Residue replacements in a nanobody designed against toxin YhaV

The target was the bacterial toxin YhaV: MSVNQPLVINGWNIFVHPLFLNRFEELLTQVEDLRQKYPQDYKKKNATKRLAAIAKLAFEIIPQDPTRSDYRQGTTLGDDYKHWFRAKFFQQYRLFFRYHQESKIIVFAWVNDDDSKRSYNSNTDAYRVFKKILETGHPPDNVIVTNGCFFKAICHSIRP

The starting nanobody, numbered sequentially rather than by an antibody scheme, was: QVQLVESGGGLVQPGGSLRLSCAASGFEFRRPWMTWVRQAPGKGPEWIAVIMGDGFVYRTDSTKGRFTISRDNAKNTLYLQMTSLKPEDTALYYCAKLNMVTMRLEYRGPGTQVTVSS

Folding the sequences together gives this model.
Amino acid sequence: MSVNQPLVINGWNIFVHPLFLNRFEELLTQVEDLRQKYPQDYKKKNATKRLAAIAKLAFEIIPQDPTRSDYRQGTTLGDDYKHWFRAKFFQQYRLFFRYHQESKIIVFAWVNDDDSKRSYNSNTDAYRVFKKILETGHPPDNVIVTNGCFFKAICHSIRP
Amino acid sequence: QVQLVESGGGLVQPGGSLRLSCAASGFEFRRPWMTWVRQAPGKGPEWIAVIMGDGFVYRTDSTKGRFTISRDNAKNTLYLQMTSLKPEDTALYYCAKLNMVTMRLEYRGPGTQVTVSS
């Protein structure tokens, strides 16, 4: 039967930005290729471990409590971007997200790859890359959304 | 036409096991994320498991260690293996197809009843 129900995890409505979805689907394709080539060993590969970590963070760990203080990046993205949060995994990787408490919405915006690992003083550093993305206005930095307006604004931004 | 049909529910004693099946048709089964959701009497739906791509699996804490999601892409079938069943697992269990762009459940089956009682 046809339905139109949000994905709700621990009371949070889950949304993804196209930037996150593109990274997730690229990684999923890499893992599928590894499974075809190395059906007994692909679970040990870096791409497979990263995909598993990202999915666990997005769909299990962060929705348990997105307000945890260890998700705060402070001013690492600069003073204007304090409302962006991130979860760390495998030392050099960051999953960036926002949440809105009143609407119980989480939006996963971006995750870095091997070309943008966390590396201080590098132009390819994960925080520098994400800051440059924010400066282009995608994902929208300053869209304040309550109820359906937040979702609608995010959906408008993610349409090609 | 997208169709999802669950089976394998029933009455079982506490500590027992059941294997639920979800037969899928009308779409490329391998591509979408597939989910298991349960709804107990008088309660809202509870998302309990998701499977992504070629076998990635995530489960909520409430069923951790007791439930295993899997799929057989050759048979277009999603499974939920349940062990160590408790009375609080009593619910209507249904599978659903997730739209990855909108992150919304767009199709579900009618469900299969699981009743855990002495």

Every structure and binding outcome described here was a computational prediction, and nothing was measured.

1. The first design carried M100R in the binder's CDR3, where Met100 had only grazed target Val16, Leu21 and Glu25. It was predicted to strengthen binding and became the incumbent, the basis for subsequent replacements. Arg100 lay against target Leu21 and formed a salt bridge with Glu25, while binder Val101 also settled on Leu21. Pairing a long cationic side chain with the carboxylate probably supplied the gain.

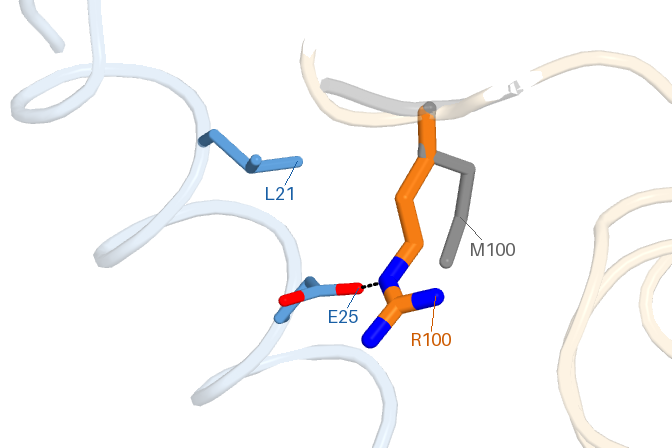
M100R is shown beside target Leu21 and Glu25, with the old side chain gray, the new one orange and target residues blue. Each close-up shows one of several predicted models, with close polar atoms joined by dashes; the discussion ignores those that don't recur across predictions.

2. R100Y exchanged the arginine that contacted target Leu21 and Glu25 for an aromatic residue. The design ranked far lower than the incumbent. Tyr100 rested on Glu25 without a salt bridge, and in CDR2, Asp54 lost a backbone hydrogen bond to target Glu32 and Phe56 left target Leu28. The penalty may have reflected these wider losses as well as the missing charge.

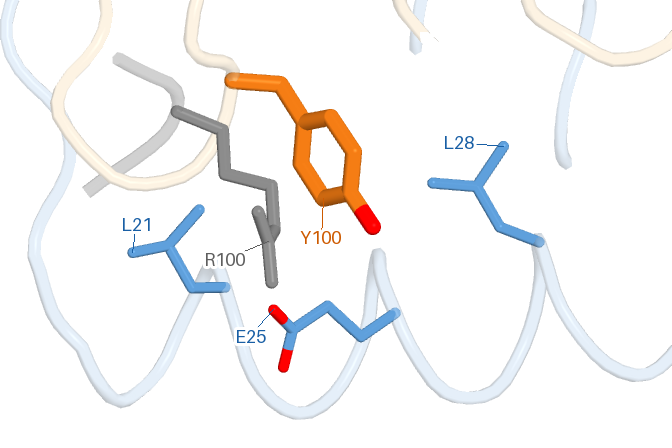
R100Y is shown with target Leu21, Glu25 and Leu28.

3. G55D added a carboxylate in CDR2, where Gly55 had brushed target Arg35. This replacement was expected to reduce affinity. Asp55 hydrogen-bonded to target Tyr42 rather than pairing with Arg35, and binder Trp33 gained a hydrogen bond to target Glu25. The added contacts did not explain the decline.

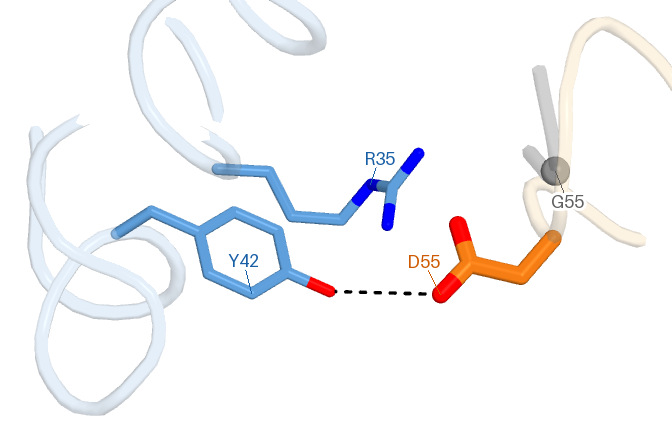
G55D is shown with target Arg35 and Tyr42.

4. R100T put a short polar residue in place of the arginine spanning target Leu21 and Glu25. It underperformed in silico. Thr100 kept Leu21 but lost Glu25, and binder Val101 and Met103 separated from target Leu21 and Ile14, respectively. Threonine presumably lacked the reach and charge to engage the glutamate.

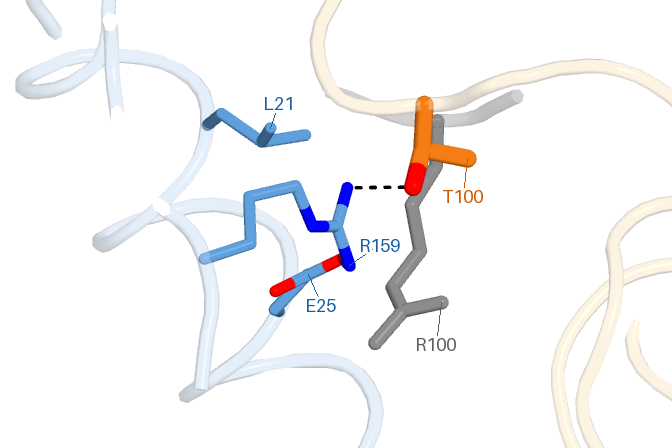
R100T is shown with target Leu21, Glu25 and Arg159.

5. W33Y+G53I+R100Y+T102Y altered all three CDRs. Trp33 had rested on target Phe24 and Arg100 on Leu21 and Glu25, while Gly53 had skimmed target Leu28 and Glu32, and Thr102 target Phe15. The combination was predicted to weaken binding greatly. No reliable binding geometry emerged, so the loss could not be traced to any one replacement.

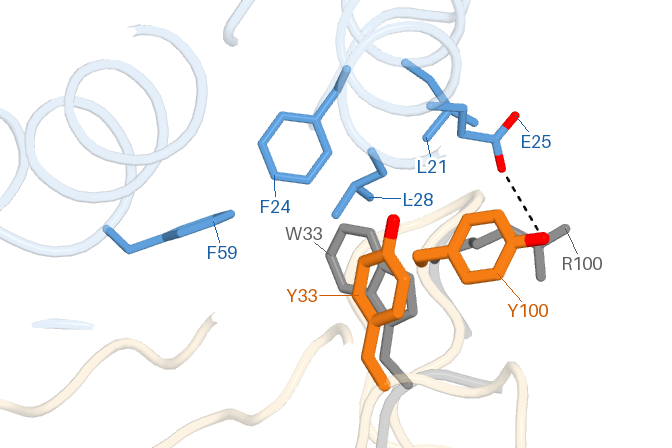
R100Y and W33Y are shown with target Leu21, Phe24, Glu25, Leu28 and Phe59.

6. R104L replaced a CDR3 arginine that hydrogen-bonded to target Asn4 and lay along Asn4, Gln5 and Pro6. The design ranked lower. Leu104 retained Gln5 and Pro6 but not Asn4, and binder Met103 lost its backbone hydrogen bond with target Leu7 and its contact with Ile14. Leucine's side chain cannot form hydrogen bonds, and here it apparently gained nothing in exchange.

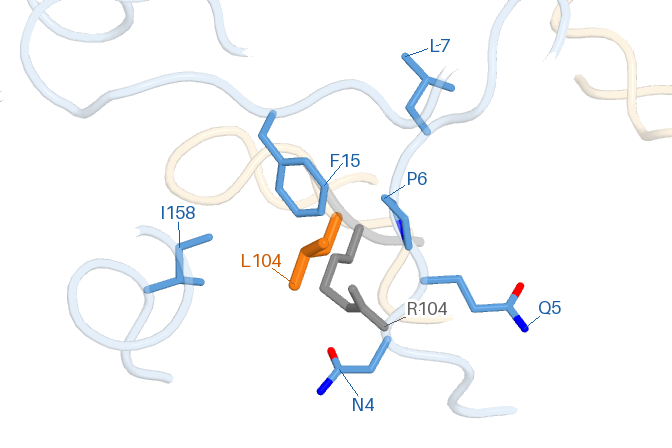
R104L is shown with target Asn4, Gln5, Pro6, Leu7, Phe15 and Ile158.

7. The next design was M52G+D54F+G55K+R100K. On the target, Met52 had contacted Phe24, Asp54 had bonded to Glu32 and Arg35, Gly55 had grazed Arg35, and Arg100 had paired with Glu25. Affinity was expected to fall. Lys100 preserved the salt bridge, Phe54 lay on target Val31, Glu32 and Arg35, and Lys55 reached Leu51. However, Gly52 had no stable partner, and framework Trp47 traded target Ile9 and Phe59 for Val8. The lost hydrophobic packing may have outweighed the additions.

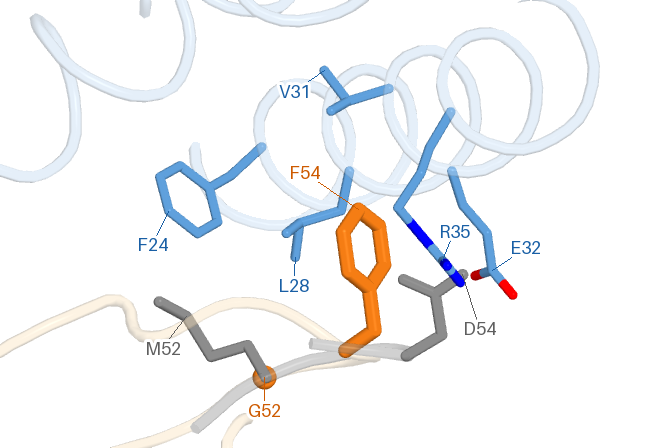
D54F and M52G are shown with target Phe24, Leu28, Val31, Glu32 and Arg35.

8. G53V+L105V changed a glycine lying close to target Leu28 and Glu32, and a leucine whose backbone paired with target Asn4 and Gln5. It underperformed severely in silico. Val53 pressed on Leu28 and Glu32, and Val105 kept the backbone bonds and touched target Met1, but the binder shifted and its Trp47 left target Ile9 and Phe59. A branched residue at position 53 may have crowded the target helix, although that replacement was not tested alone.

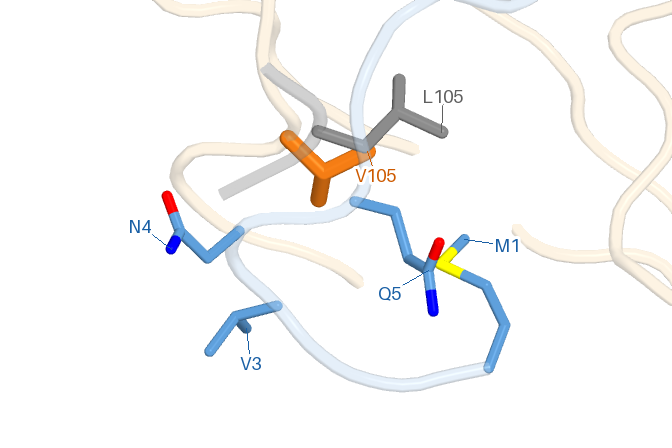
L105V is shown with target Met1, Val3, Asn4 and Gln5.

9. F56Y added a hydroxyl to the CDR2 ring seated among target Leu28, Leu51, Ala52 and Ala55. Predicted binding weakened sharply. Tyr56 held both leucines but neither alanine. In this background the polar group may have unseated the ring from its nonpolar patch, though the contact change was modest for so large an effect.

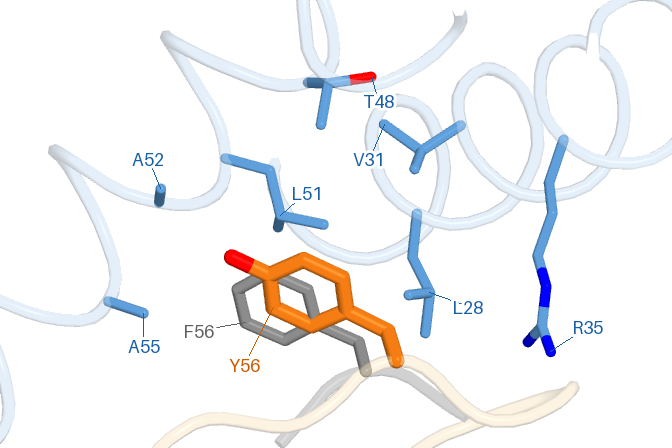
F56Y is shown with target Leu28, Val31, Arg35, Thr48, Leu51, Ala52 and Ala55.

10. G55D+Y58A+M103F+R104L spanned two loops. In CDR2, Gly55 had brushed target Arg35, and Tyr58 had contacted Lys56, Phe59 and Glu60, hydrogen-bonding to the last. In CDR3, Met103 had engaged target Leu7, Ile14, Phe15, Val16 and Phe59, and Arg104 target Asn4 to Pro6. The design outperformed the incumbent in silico and succeeded it. Asp55 now formed a salt bridge with Arg35, Ala58 touched Phe59, Phe103 nestled among Leu7, Ile14, Val16 and Phe59, and Leu104 covered Gln5, Pro6 and Phe15. Binder Trp47 also gained a backbone hydrogen bond with target Val8. Since G55D and R104L had each ranked lower alone, the benefit seemed to depend on the accompanying replacements, perhaps through a closer hydrophobic fit around target Phe59.

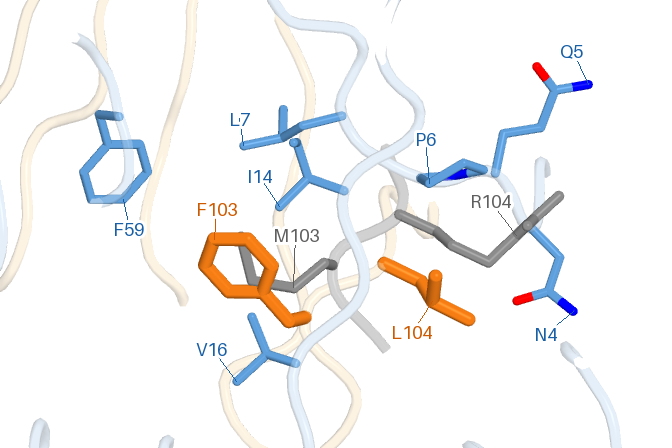
M103F and R104L are shown with target Asn4, Gln5, Pro6, Leu7, Ile14, Val16 and Phe59.

11. R100Y+E106D replaced the arginine paired with target Glu25 and a glutamate whose backbone bonded to target Val3. The ranking was essentially unchanged, and the incumbent stayed. Asp106 kept the bond, as suits a main-chain interaction, while Tyr100 merely grazed target Leu21. Binder Trp33 gained a hydrogen bond to Glu25 and contact with target Phe59, possibly offsetting the lost salt bridge in this background.

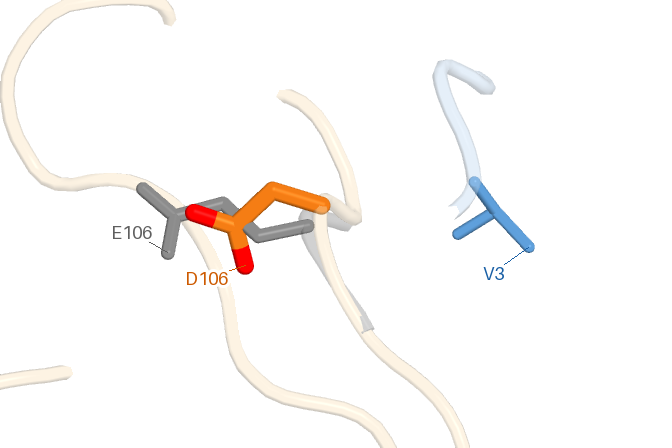
E106D is shown with target Val3.

12. L98G removed a CDR3 side chain that had no persistent target contact in the incumbent. It was predicted to weaken binding. Gly98 likewise had no steady partner, and binder Trp33 lost its packing against target Glu25. The leucine may have braced neighbouring binder residues, or glycine may have made the loop too flexible.

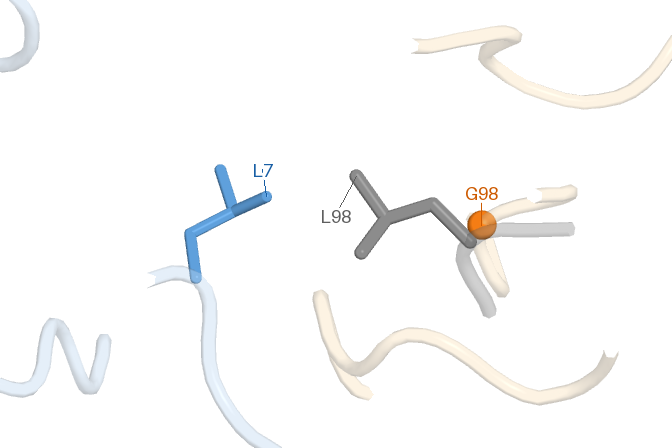
L98G is shown with target Leu7.

13. V101I enlarged a CDR3 residue in marginal contact with target Leu21. Expected affinity remained about the same, and the replacement was not kept. Ile101 touched Leu21 just as lightly, suggesting that the extra carbon buried little surface.

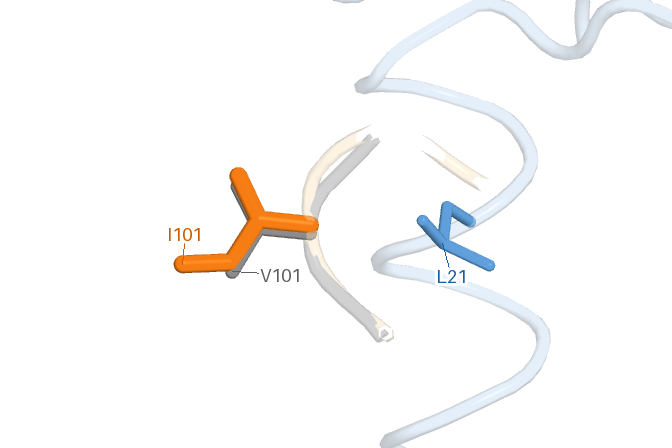
V101I is shown with target Leu21.

14. F56W widened the ring lying on target Leu28, Leu51, Ala52 and Ala55. The design ranked level with the incumbent, which was retained. Trp56 gave up Ala55 but reached target Val31 and Thr48. The patch apparently accommodated a larger, mostly nonpolar ring without rewarding it.

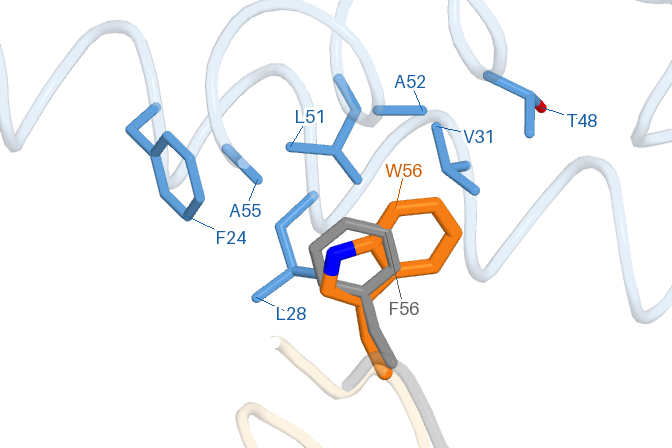
F56W is shown with target Phe24, Leu28, Val31, Thr48, Leu51, Ala52 and Ala55.

15. D54I+F103L changed an aspartate now only skimming target Glu32 and Arg35, and the ring set among target Leu7, Ile14, Val16 and Phe59. It performed comparably in silico and was not adopted. Ile54 contacted Glu32 and made a backbone hydrogen bond to it, whereas Leu103 retained only Val16 and Phe59. Gains in one loop may have balanced losses in the other.

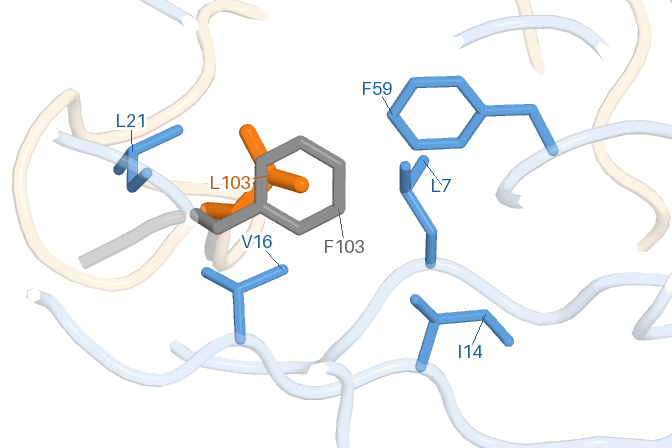
F103L is shown with target Leu7, Ile14, Val16, Leu21 and Phe59.

16. Y107S shortened the CDR3 residue resting on target Ser2. Predicted binding hardly changed, leaving the incumbent in place. Ser107 made only glancing contact with target Met1, Ser2 and Val3, so the ring had probably contributed little.

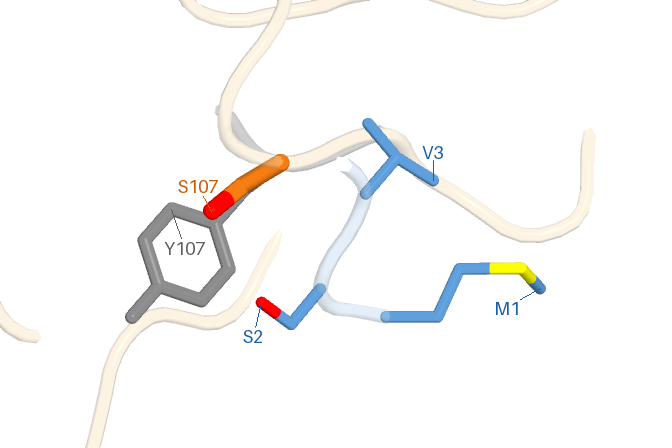
Y107S is shown with target Met1, Ser2 and Val3.

17. D54G+V101K replaced Asp54, lightly touching target Glu32 and Arg35, and Val101, lightly touching target Leu21. The pair was expected to enhance affinity, and this design became the incumbent. Both new residues remained marginal contacts, and binder Asp55 lost its salt bridge with Arg35, so the contacts did not account for the gain. A more positive binder surface may have suited target Glu25 and Glu32, but neither replacement was isolated.

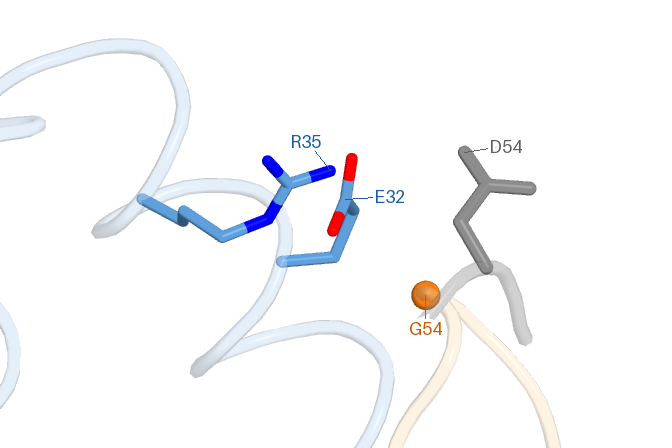
D54G is shown with target Glu32 and Arg35.

18. G54A+F56Y modified the glycine near target Glu32 and Arg35 and the ring on target Leu28, Leu51 and Ala55. It ranked about equal to the incumbent and did not displace it. Ala54 met Glu32, and Tyr56 kept all of the phenylalanine's partners. Retaining Ala55 might explain why tyrosine was tolerated here but not in design 9.

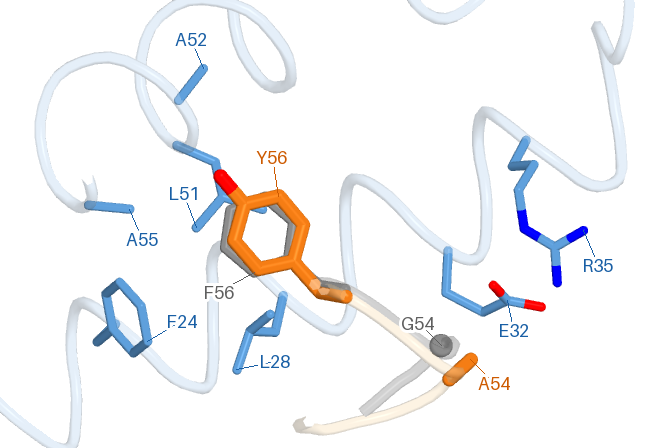
F56Y and G54A are shown with target Phe24, Leu28, Glu32, Arg35, Leu51, Ala52 and Ala55.

The best overall was design 17, carrying D54G+G55D+Y58A+M100R+V101K+M103F+R104L. It ranked far higher than the starting nanobody and had a confidently predicted interface. Its sequence was: QVQLVESGGGLVQPGGSLRLSCAASGFEFRRPWMTWVRQAPGKGPEWIAVIMGGDFVARTDSTKGRFTISRDNAKNTLYLQMTSLKPEDTALYYCAKLNRKTFLLEYRGPGTQVTVSS

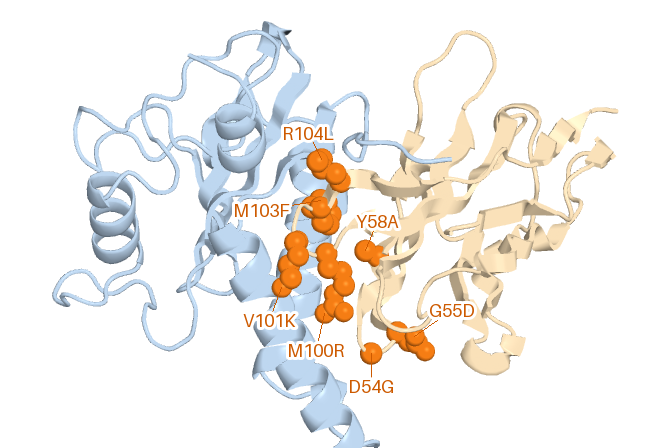
The final complex is shown with the target pale blue, the binder pale orange and side chains that differ from the start as orange spheres.

Taken together, the predictions favored a largely hydrophobic interface. Binder Trp47, Val50, Met52, Ala58 and Phe103 surrounded target Phe59, with Phe103 also reaching Leu7, Ile14, Val16 and Leu21. Binder Trp33 covered target Leu21, Glu25 and Leu28, and phenylalanine or tryptophan at position 56 suited the patch around target Leu28 and Leu51. The backbone of binder residues 105, 106 and 108 paired with the target's N-terminal segment, where shorter side chains at 106 and 107 were tolerated.

The models also favored arginine at binder position 100, opposite target Glu25, and the pairing of Gly54 with Lys101. Asp55 and Leu104 were favored only in company with Ala58 and Phe103. The predictions argued against glycine at 98 and, less certainly because other replacements accompanied them, glycine at 52 or branched residues at 53. Tyrosine at 56 or 100 was a risk, ranking far lower in one background and only level in another.